# Reshaping a nanobody against a zinc-ribbon protein

The starting design is a nanobody with a strongly acidic third binding loop (CDR3) and no reliably modelled position on its target, a DUF2116 family Zn-ribbon domain-containing protein from Cytophagales. All structures and binding effects here are computed, not measured.

Target sequence, possibly one domain of the protein: MEIEKPETKKCLHCAKPITGRLDKKYCNDYCRNSYNNQTKRAGDKQIQEVNSIIRKNRRILKTLCPAGKATVSKELLDSMEYNYRFFSGIYRSSAPSKLVYFICYDYAFSPLNEEGKNMALIVEKEDHFNDFFENPWSA

Starting nanobody: EVQLVESGGGLVQPGGSLTLSCAASGFTFSDSLMAWYRQAPGKKRELVAFIDSDGRQNYMDSVKGRFTISRDNAKNSVYLQMNSLRAEDTAVYYCAAVDEDDDDFSWGQGTLVTVSS

This is the structural model for those sequences.
């Protein structure tokens, strides 16, 4: 399987414009070595896999929440293969509702129960999340 | 460059039907989730329906049983068949593409559907 070459004259590692010969793929040996090392490390594969899961979760939330707030069924999230095991953060609201948000970068969901049905409140993270810090050492 | 072009909007009476089309280019269409959104005057944009790369369809409750989403990978097109139209379906309808390798959604320009007597 061939790796698709860039259509433009840009470094494969840093994406900066390349000056010189038209067949040049990297700015220098440093960029070439960095690109190869980054893509071949086994330990980095585990990290990239988890990041990929959280990115997929974020995309699912974004698809379901085009205007910053939406309520959907858990069944719908399940059908899109949302992975509840991974998130980038947790925020526990101090509001009377005591909602808990599971964050995937700039989106989050909060589990709800509405008339015996498992639902999810999806929100886009905004500036009001500035209090979003869960100090692990405080109660 | 991703391009999405909606067509098929117009004025229709309650109970009527319309078919919206979206022609796509600039990405691997067969690998993408395709969706229709709508935005009514003074309202927030909302999801209407989506169809994944395997052809699995999902609908919001407000349109279930009345709307059908479909795709034609040979023509790089997604469709929304709208039946039993109601006044509350009046909105600008947007086609969107979601690629697993792209964190940003791509949007079309929208097509207006007006349901009025």
């Amino acid at each position: 399987m061939e790796i698709e070459k860039p259509e433009t004259k840009k470094c494969l590692h840093c994406a900066k414009p390349i000056t010189g010969r038209l067949d040049k793929k990297y700015c220098n040996d440093y960029c070439r070595n960095s690109y190869n090392n980054q893509t071949k490390r086994a330990g980095d594969k585990q990290i990239q896999e988890v990041n990929s899961i959280i990115r997929k979760n974020r995309r699912i939330l974004k698809t379901l929440c085009p205007a910053g707030k939406a309520t959907v069924s858990k069944e719908l999230l399940d059908s899109m293969e949302y992975n509840y095991r991974f998130f980038s953060g947790i925020y526990r609201s101090s509001a009377p509702s005591k909602l808990v948000y599971f964050i995937c970068y700039d989106y989050a969901f909060s589990p709800l129960n509405e008339e015996g049905k498992n639902m999810a409140l999806i929100v886009e993270k905004e500036d009001h999340f500035n209090d979003f810090f869960e100090n692990p050492w405080s109660a | 460059e991703v391009q999405l072009v909606e067509s098929g909007g117009g004025l229709v009476q309650p109970g009527g039907s319309l078919t919206l089309s979206c022609a796509a280019s600039g990405f691997t269409f067969s690998d993408s989730l395709m969706a229709w959104y709508r935005q009514a005057p003074g309202k927030k944009r909302e999801l209407v329906a989506f169809i994944d790369s395997d052809g699995r369809q999902n609908y919001m409750d407000s349109v279930k049983g009345r709307f059908t989403i479909s795709r034609d990978n040979a023509k790089n097109s997604v469709y929304l068949q709208m039946n039993s139209l109601r006044a509350e379906d009046t909105a600008v309808y947007y086609c969107a593409a979601v690629d697993e390798d792209d964190d940003d959604f791509s949007w079309g320009q929208g097509t207006l559907v007006t349901v009025s007597s």

Residues are numbered sequentially along each chain, without an antibody numbering scheme. Each step makes replacements in the parent sequence, the best nanobody so far, and is compared with it.

## Step 1

Problem: What does p.Val98Ala + p.Asp103Asn do, trimming one CDR3 side chain and neutralizing another?

Solution: It is predicted to weaken binding. Neither design has a dependable placement, so contacts cannot say whether lost bulk or lost charge matters.

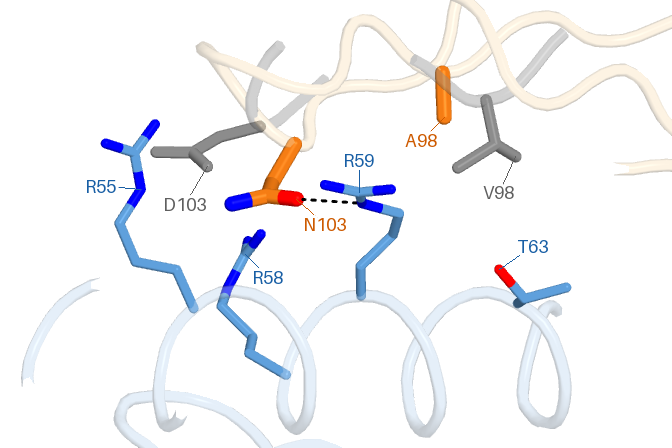
Binder replacements p.Val98Ala + p.Asp103Asn, with old side chains gray, new ones orange, and target Arg55, Arg58, Arg59 and Thr63 blue. Throughout, dashed lines are the polar contacts of just the one model drawn; the text follows the consensus of the predictions, so the two can differ.

## Step 2

Problem: How does CDR3 take p.Glu100Leu + p.Phe105Gly, which makes an acidic position hydrophobic and removes an aromatic ring?

Solution: The pair is computed to be unfavorable. Glycine may loosen the loop, but there is no trustworthy interface to check this against.

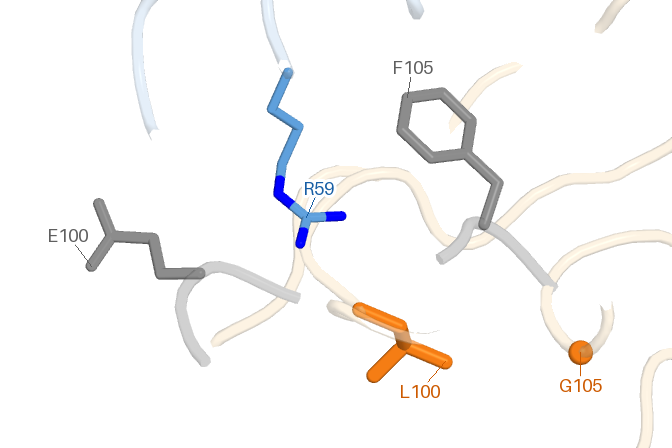
Overlaid binders show p.Glu100Leu + p.Phe105Gly near target Arg59.

## Step 3

Problem: What if p.Asp101Lys + p.Phe105Glu reverses one CDR3 charge and puts an acid in place of the ring?

Solution: This variant is predicted to bind worse. Its placement is uncertain, and either replacement could be responsible.

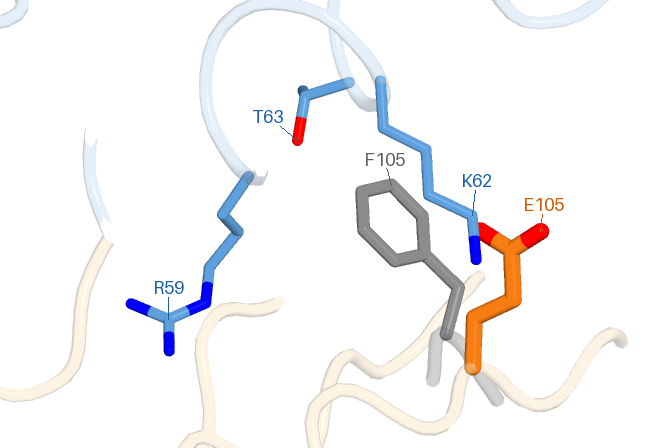
Replacement p.Phe105Glu with target Arg59, Lys62 and Thr63.

## Step 4

Problem: How does p.Arg56His + p.Glu100Trp fare, trading charged residues in CDR2 and CDR3 for rings?

Solution: Binding is predicted to weaken. Rings offer broad packing surfaces, yet these leave the nanobody without a clear docking site.

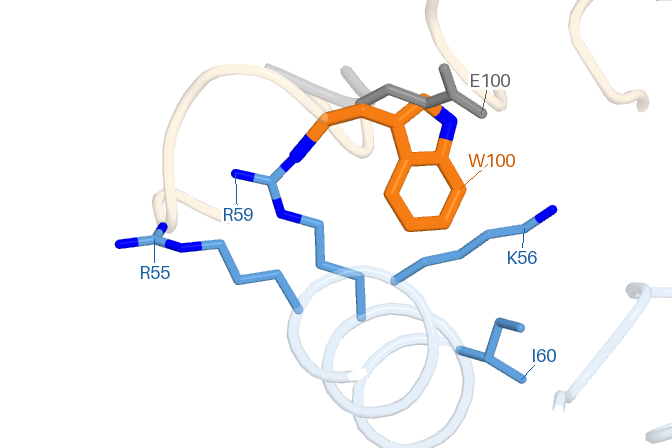
Replacement p.Glu100Trp beside target Arg55, Lys56, Arg59 and Ile60.

## Step 5

Problem: What comes of shrinking side chains in CDR1 and CDR3 with p.Leu33Val + p.Phe105Ser?

Solution: The computed effect is unfavorable. Both replacements give up hydrophobic surface, a possible cost that the uncertain structures cannot confirm.

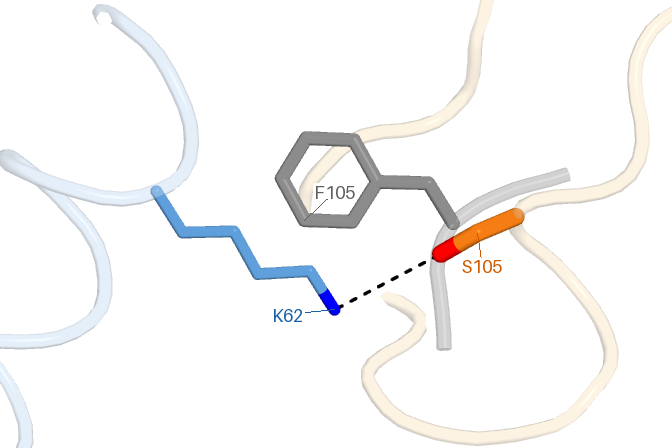
An overlay of p.Phe105Ser near target Lys62.

## Step 6

Problem: Does it matter if p.Asp102Ser + p.Phe105Glu moves a negative charge along CDR3?

Solution: The nanobody is predicted to bind worse. Net charge is unchanged, so the charge's location or the missing ring may matter, though no reliable contacts decide it.

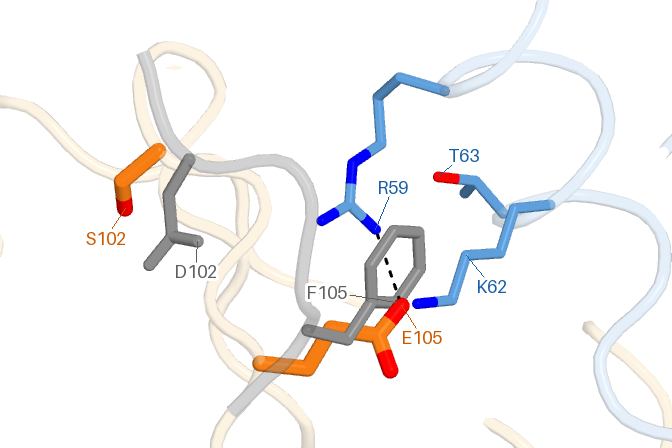
Replacements p.Asp102Ser + p.Phe105Glu with target Arg59, Lys62 and Thr63.

## Step 7

Problem: What happens when p.Arg56Leu + p.Asn58Phe makes CDR2 more hydrophobic?

Solution: The change is predicted to weaken binding. Two hydrogen-bonding side chains disappear, but their partners, if any, are unknown.

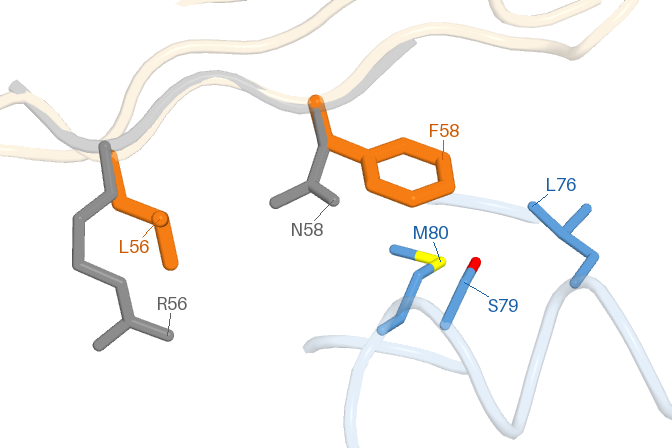
Superimposed binders show p.Arg56Leu + p.Asn58Phe by target Leu76, Ser79 and Met80.

## Step 8

Problem: How does p.Asp99Gln + p.Glu100Tyr fare, exchanging two CDR3 acids for neutral hydrogen-bonding residues?

Solution: Predicted binding is about the same, and the parent sequence stays. Placement remains unresolved, but these two charges appear dispensable here.

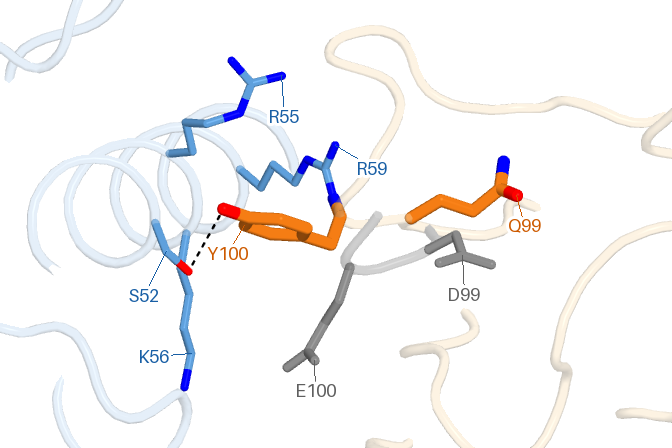
Replacements p.Asp99Gln + p.Glu100Tyr near target Ser52, Arg55, Lys56 and Arg59.

## Step 9

Problem: What follows from p.Glu100Arg + p.Phe105Trp, a charge reversal and a larger ring in CDR3?

Solution: The combination is computed to be unfavorable, with no dependable contacts to explain why. Keeping position 105 aromatic is not enough in this pairing.

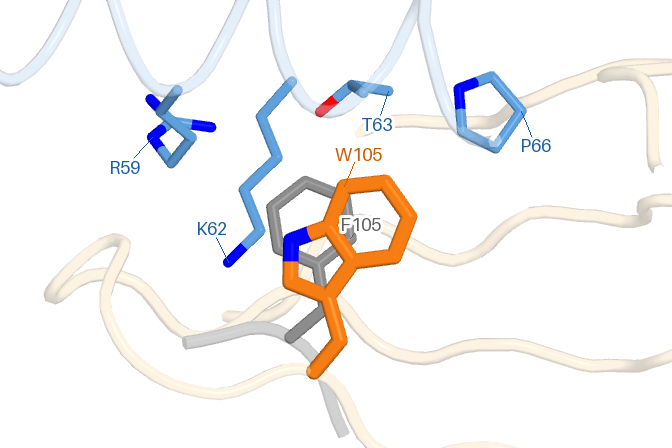
Replacement p.Phe105Trp with target Arg59, Lys62, Thr63 and Pro66.

## Step 10

Problem: What if p.Val98Asn + p.Asp103Glu makes one CDR3 position polar and lengthens an acid?

Solution: The computed effect is neutral, and the parent sequence stays. The contrast with step 1 suggests that charge at 103 matters, although position 98 also differs and docking remains uncertain.

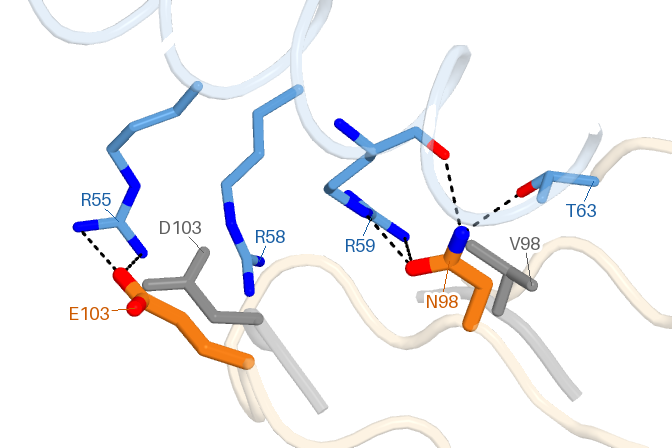
Replacements p.Val98Asn + p.Asp103Glu beside target Arg55, Arg58, Arg59 and Thr63.

## Step 11

Problem: How does CDR2 respond to p.Phe50Tyr + p.Arg56Ile, which adds a hydroxyl and removes a positive charge?

Solution: Predicted binding is essentially unchanged, so neither is kept. This variant does have a defined placement, with binder Tyr50 against target Thr63 and Met80, while binder Ile56 finds no lasting partner.

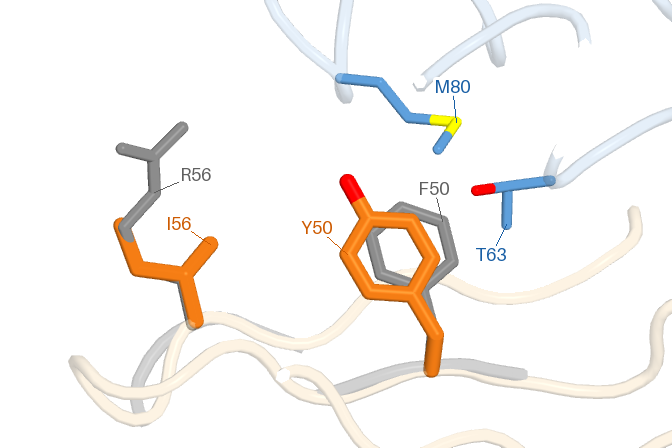
An overlay of p.Phe50Tyr + p.Arg56Ile with target Thr63 and Met80.

## Step 12

Problem: What does p.Gly55Leu + p.Asp102Thr do, adding bulk to CDR2 and removing a CDR3 acid?

Solution: It is predicted to strengthen binding, and the variant becomes the parent sequence. The nanobody now has a defined position, yet its Leu55 makes no consistent target contact and its Thr102 only grazes target Arg55. These contacts do not explain the gain; either replacement might act through loop shape.

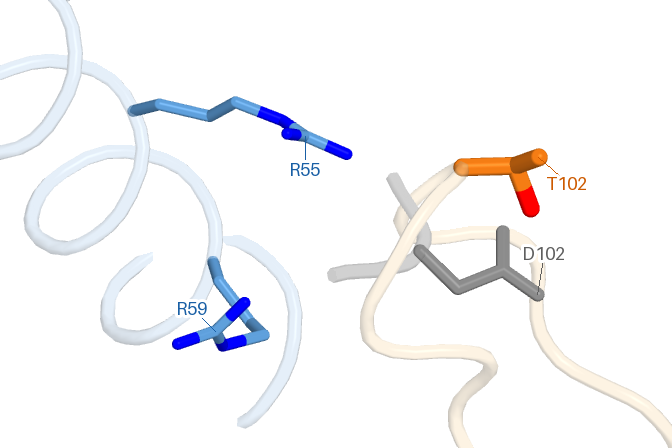
Replacement p.Asp102Thr near target Arg55 and Arg59.

## Step 13

Problem: How does p.Arg56Lys + p.Asp103Met fare, keeping a positive charge in CDR2 while making a CDR3 acid hydrophobic?

Solution: It is predicted to bind worse, and its placement becomes uncertain. In the parent sequence, Arg56 forms a salt bridge with target Glu81. Binder Asp103 forms salt bridges with target Arg55, Arg58 and Arg59, plus a backbone hydrogen bond with Lys62. Methionine cannot balance those positive charges, a likely cost, though the lysine may contribute.

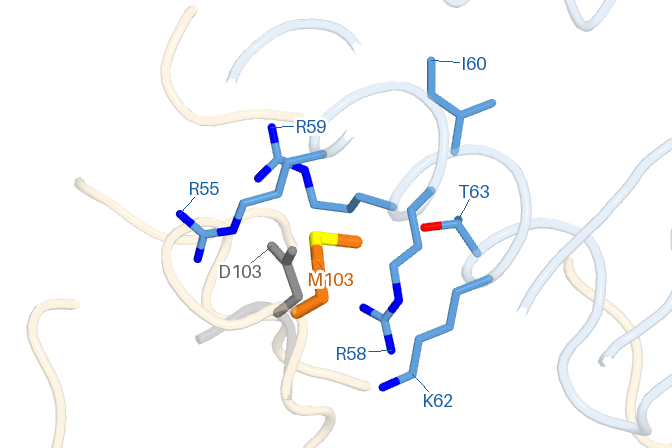
Replacement p.Asp103Met, overlaid on the earlier pose, among target Arg55, Arg58, Arg59 and Lys62.

## Step 14

Problem: What if p.Asp103Tyr + p.Phe105Gln introduces one CDR3 ring and removes another?

Solution: Binding is predicted to be far worse, and the defined placement is lost. Tyrosine cannot reproduce the salt bridges of binder Asp103, and glutamine lacks the ring that binder Phe105 rests against target Lys62 and Thr63. Removing neighboring anchors together plausibly explains the large drop.

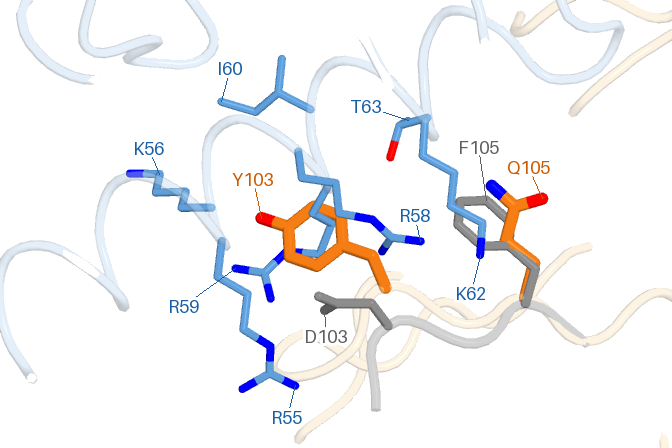
Replacements p.Asp103Tyr + p.Phe105Gln, overlaid on the earlier pose, with target Arg55, Arg58, Arg59, Lys62 and Thr63.

## Step 15

Problem: What comes of p.Gln57Thr + p.Asn58Gly, which shrinks two adjacent CDR2 residues?

Solution: The variant is predicted to bind far better and becomes the parent sequence. Previously, binder Gln57 has no stable partner and Asn58 hydrogen-bonds to target Ser79. Now Thr57 just brushes that serine, and Gly58 lightly meets both it and target Leu76.

Elsewhere, binder Phe50 gains packing against target Leu76 and Ser79, and binder Met60 against target Val72, while binder Leu47 leaves target Thr63. The smaller residues may let hydrophobic surfaces fit together more closely, though neither can be credited alone.

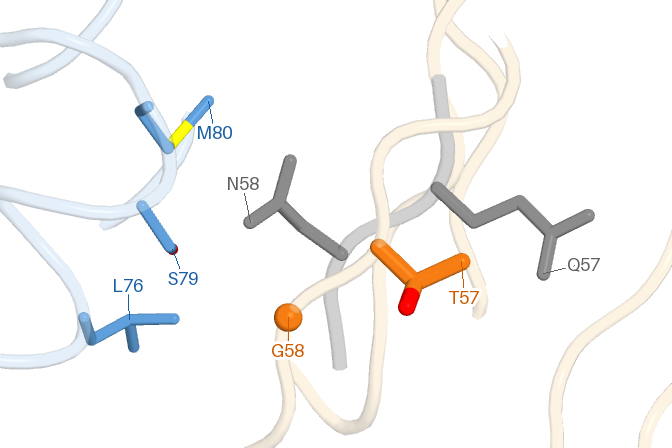
Replacements p.Gln57Thr + p.Asn58Gly facing target Leu76, Ser79 and Met80.

## Step 16

Problem: How does p.Thr28Ile + p.Asp99Asn fare, making CDR1 more hydrophobic and CDR3 less acidic?

Solution: The pair is computed to be about neutral and is not kept. Binder position 28 stays unengaged, while position 99 goes from no regular contact to skimming target Arg59. Binder Arg45 gains packing with target Pro66, but binder Asp103 loses its salt bridge to target Arg58, changes that may cancel.

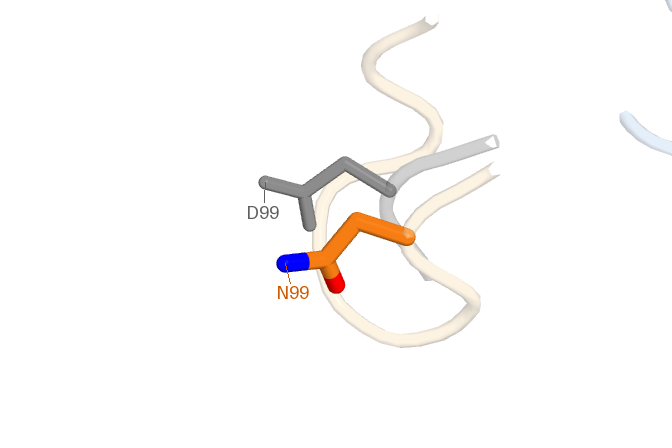
Replacement p.Asp99Asn, with no target residue near enough to draw.

## Step 17

Problem: What does p.Thr28Ile + p.Ser30Thr do, adding a little bulk to CDR1?

Solution: Predicted binding holds level, and the parent sequence stays. Neither position consistently engages the target before or after, which probably explains the indifference.

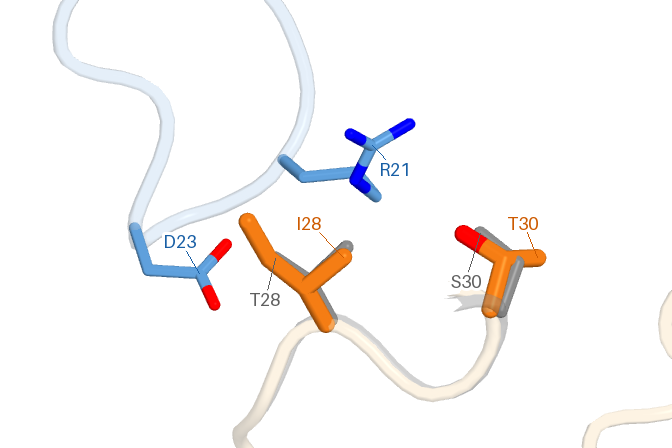
Overlaid binders show p.Thr28Ile + p.Ser30Thr with target Arg21 and Asp23.

## What this target wants from a binder

The best design comes from step 15 and carries p.Gly55Leu + p.Gln57Thr + p.Asn58Gly + p.Asp102Thr. It is predicted to bind far better than the start, with moderate confidence in its modelled interface.

Final nanobody: EVQLVESGGGLVQPGGSLTLSCAASGFTFSDSLMAWYRQAPGKKRELVAFIDSDLRTGYMDSVKGRFTISRDNAKNSVYLQMNSLRAEDTAVYYCAAVDEDTDDFSWGQGTLVTVSS

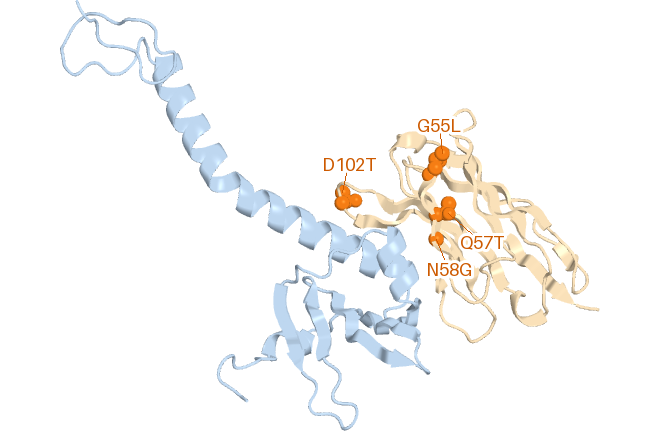
The whole final complex, with the target pale blue, the binder pale orange, and side chains that differ from the start as orange spheres.

The predictions favor acids facing the target's basic helical patch. Binder Asp103 pairs with target Arg55, Arg58 and Arg59, and binder Asp104 with target Lys62. The binder's Val98 and Glu100 lie against target Arg59, and its Glu100 and Asp101 make backbone hydrogen bonds with target Arg59 and Arg55, respectively. Phenylalanine appears to suit binder position 105, against target Lys62 and Thr63.

They also favor hydrophobic packing nearby: binder Phe50 against target Leu76, Ser79 and Met80, and binder Met60 against target Val72, apparently helped by small residues at 57 and 58. Complementary charges add to this, with binder Arg56, Asp61 and Lys64 meeting target Glu81, Lys117 and Glu75, respectively. In the binder's framework, Tyr37 hydrogen-bonds to the backbone of target Thr63 and leans on Pro66, while binder Lys44 rests against target Ala67.

The predictions argue against removing the acid at binder position 103 or replacing Phe105. Every such variant is predicted to bind worse, although each carries a second replacement. Acids at 99 and 102 appear dispensable, suggesting that where the negative charge sits matters more than how much the loop carries.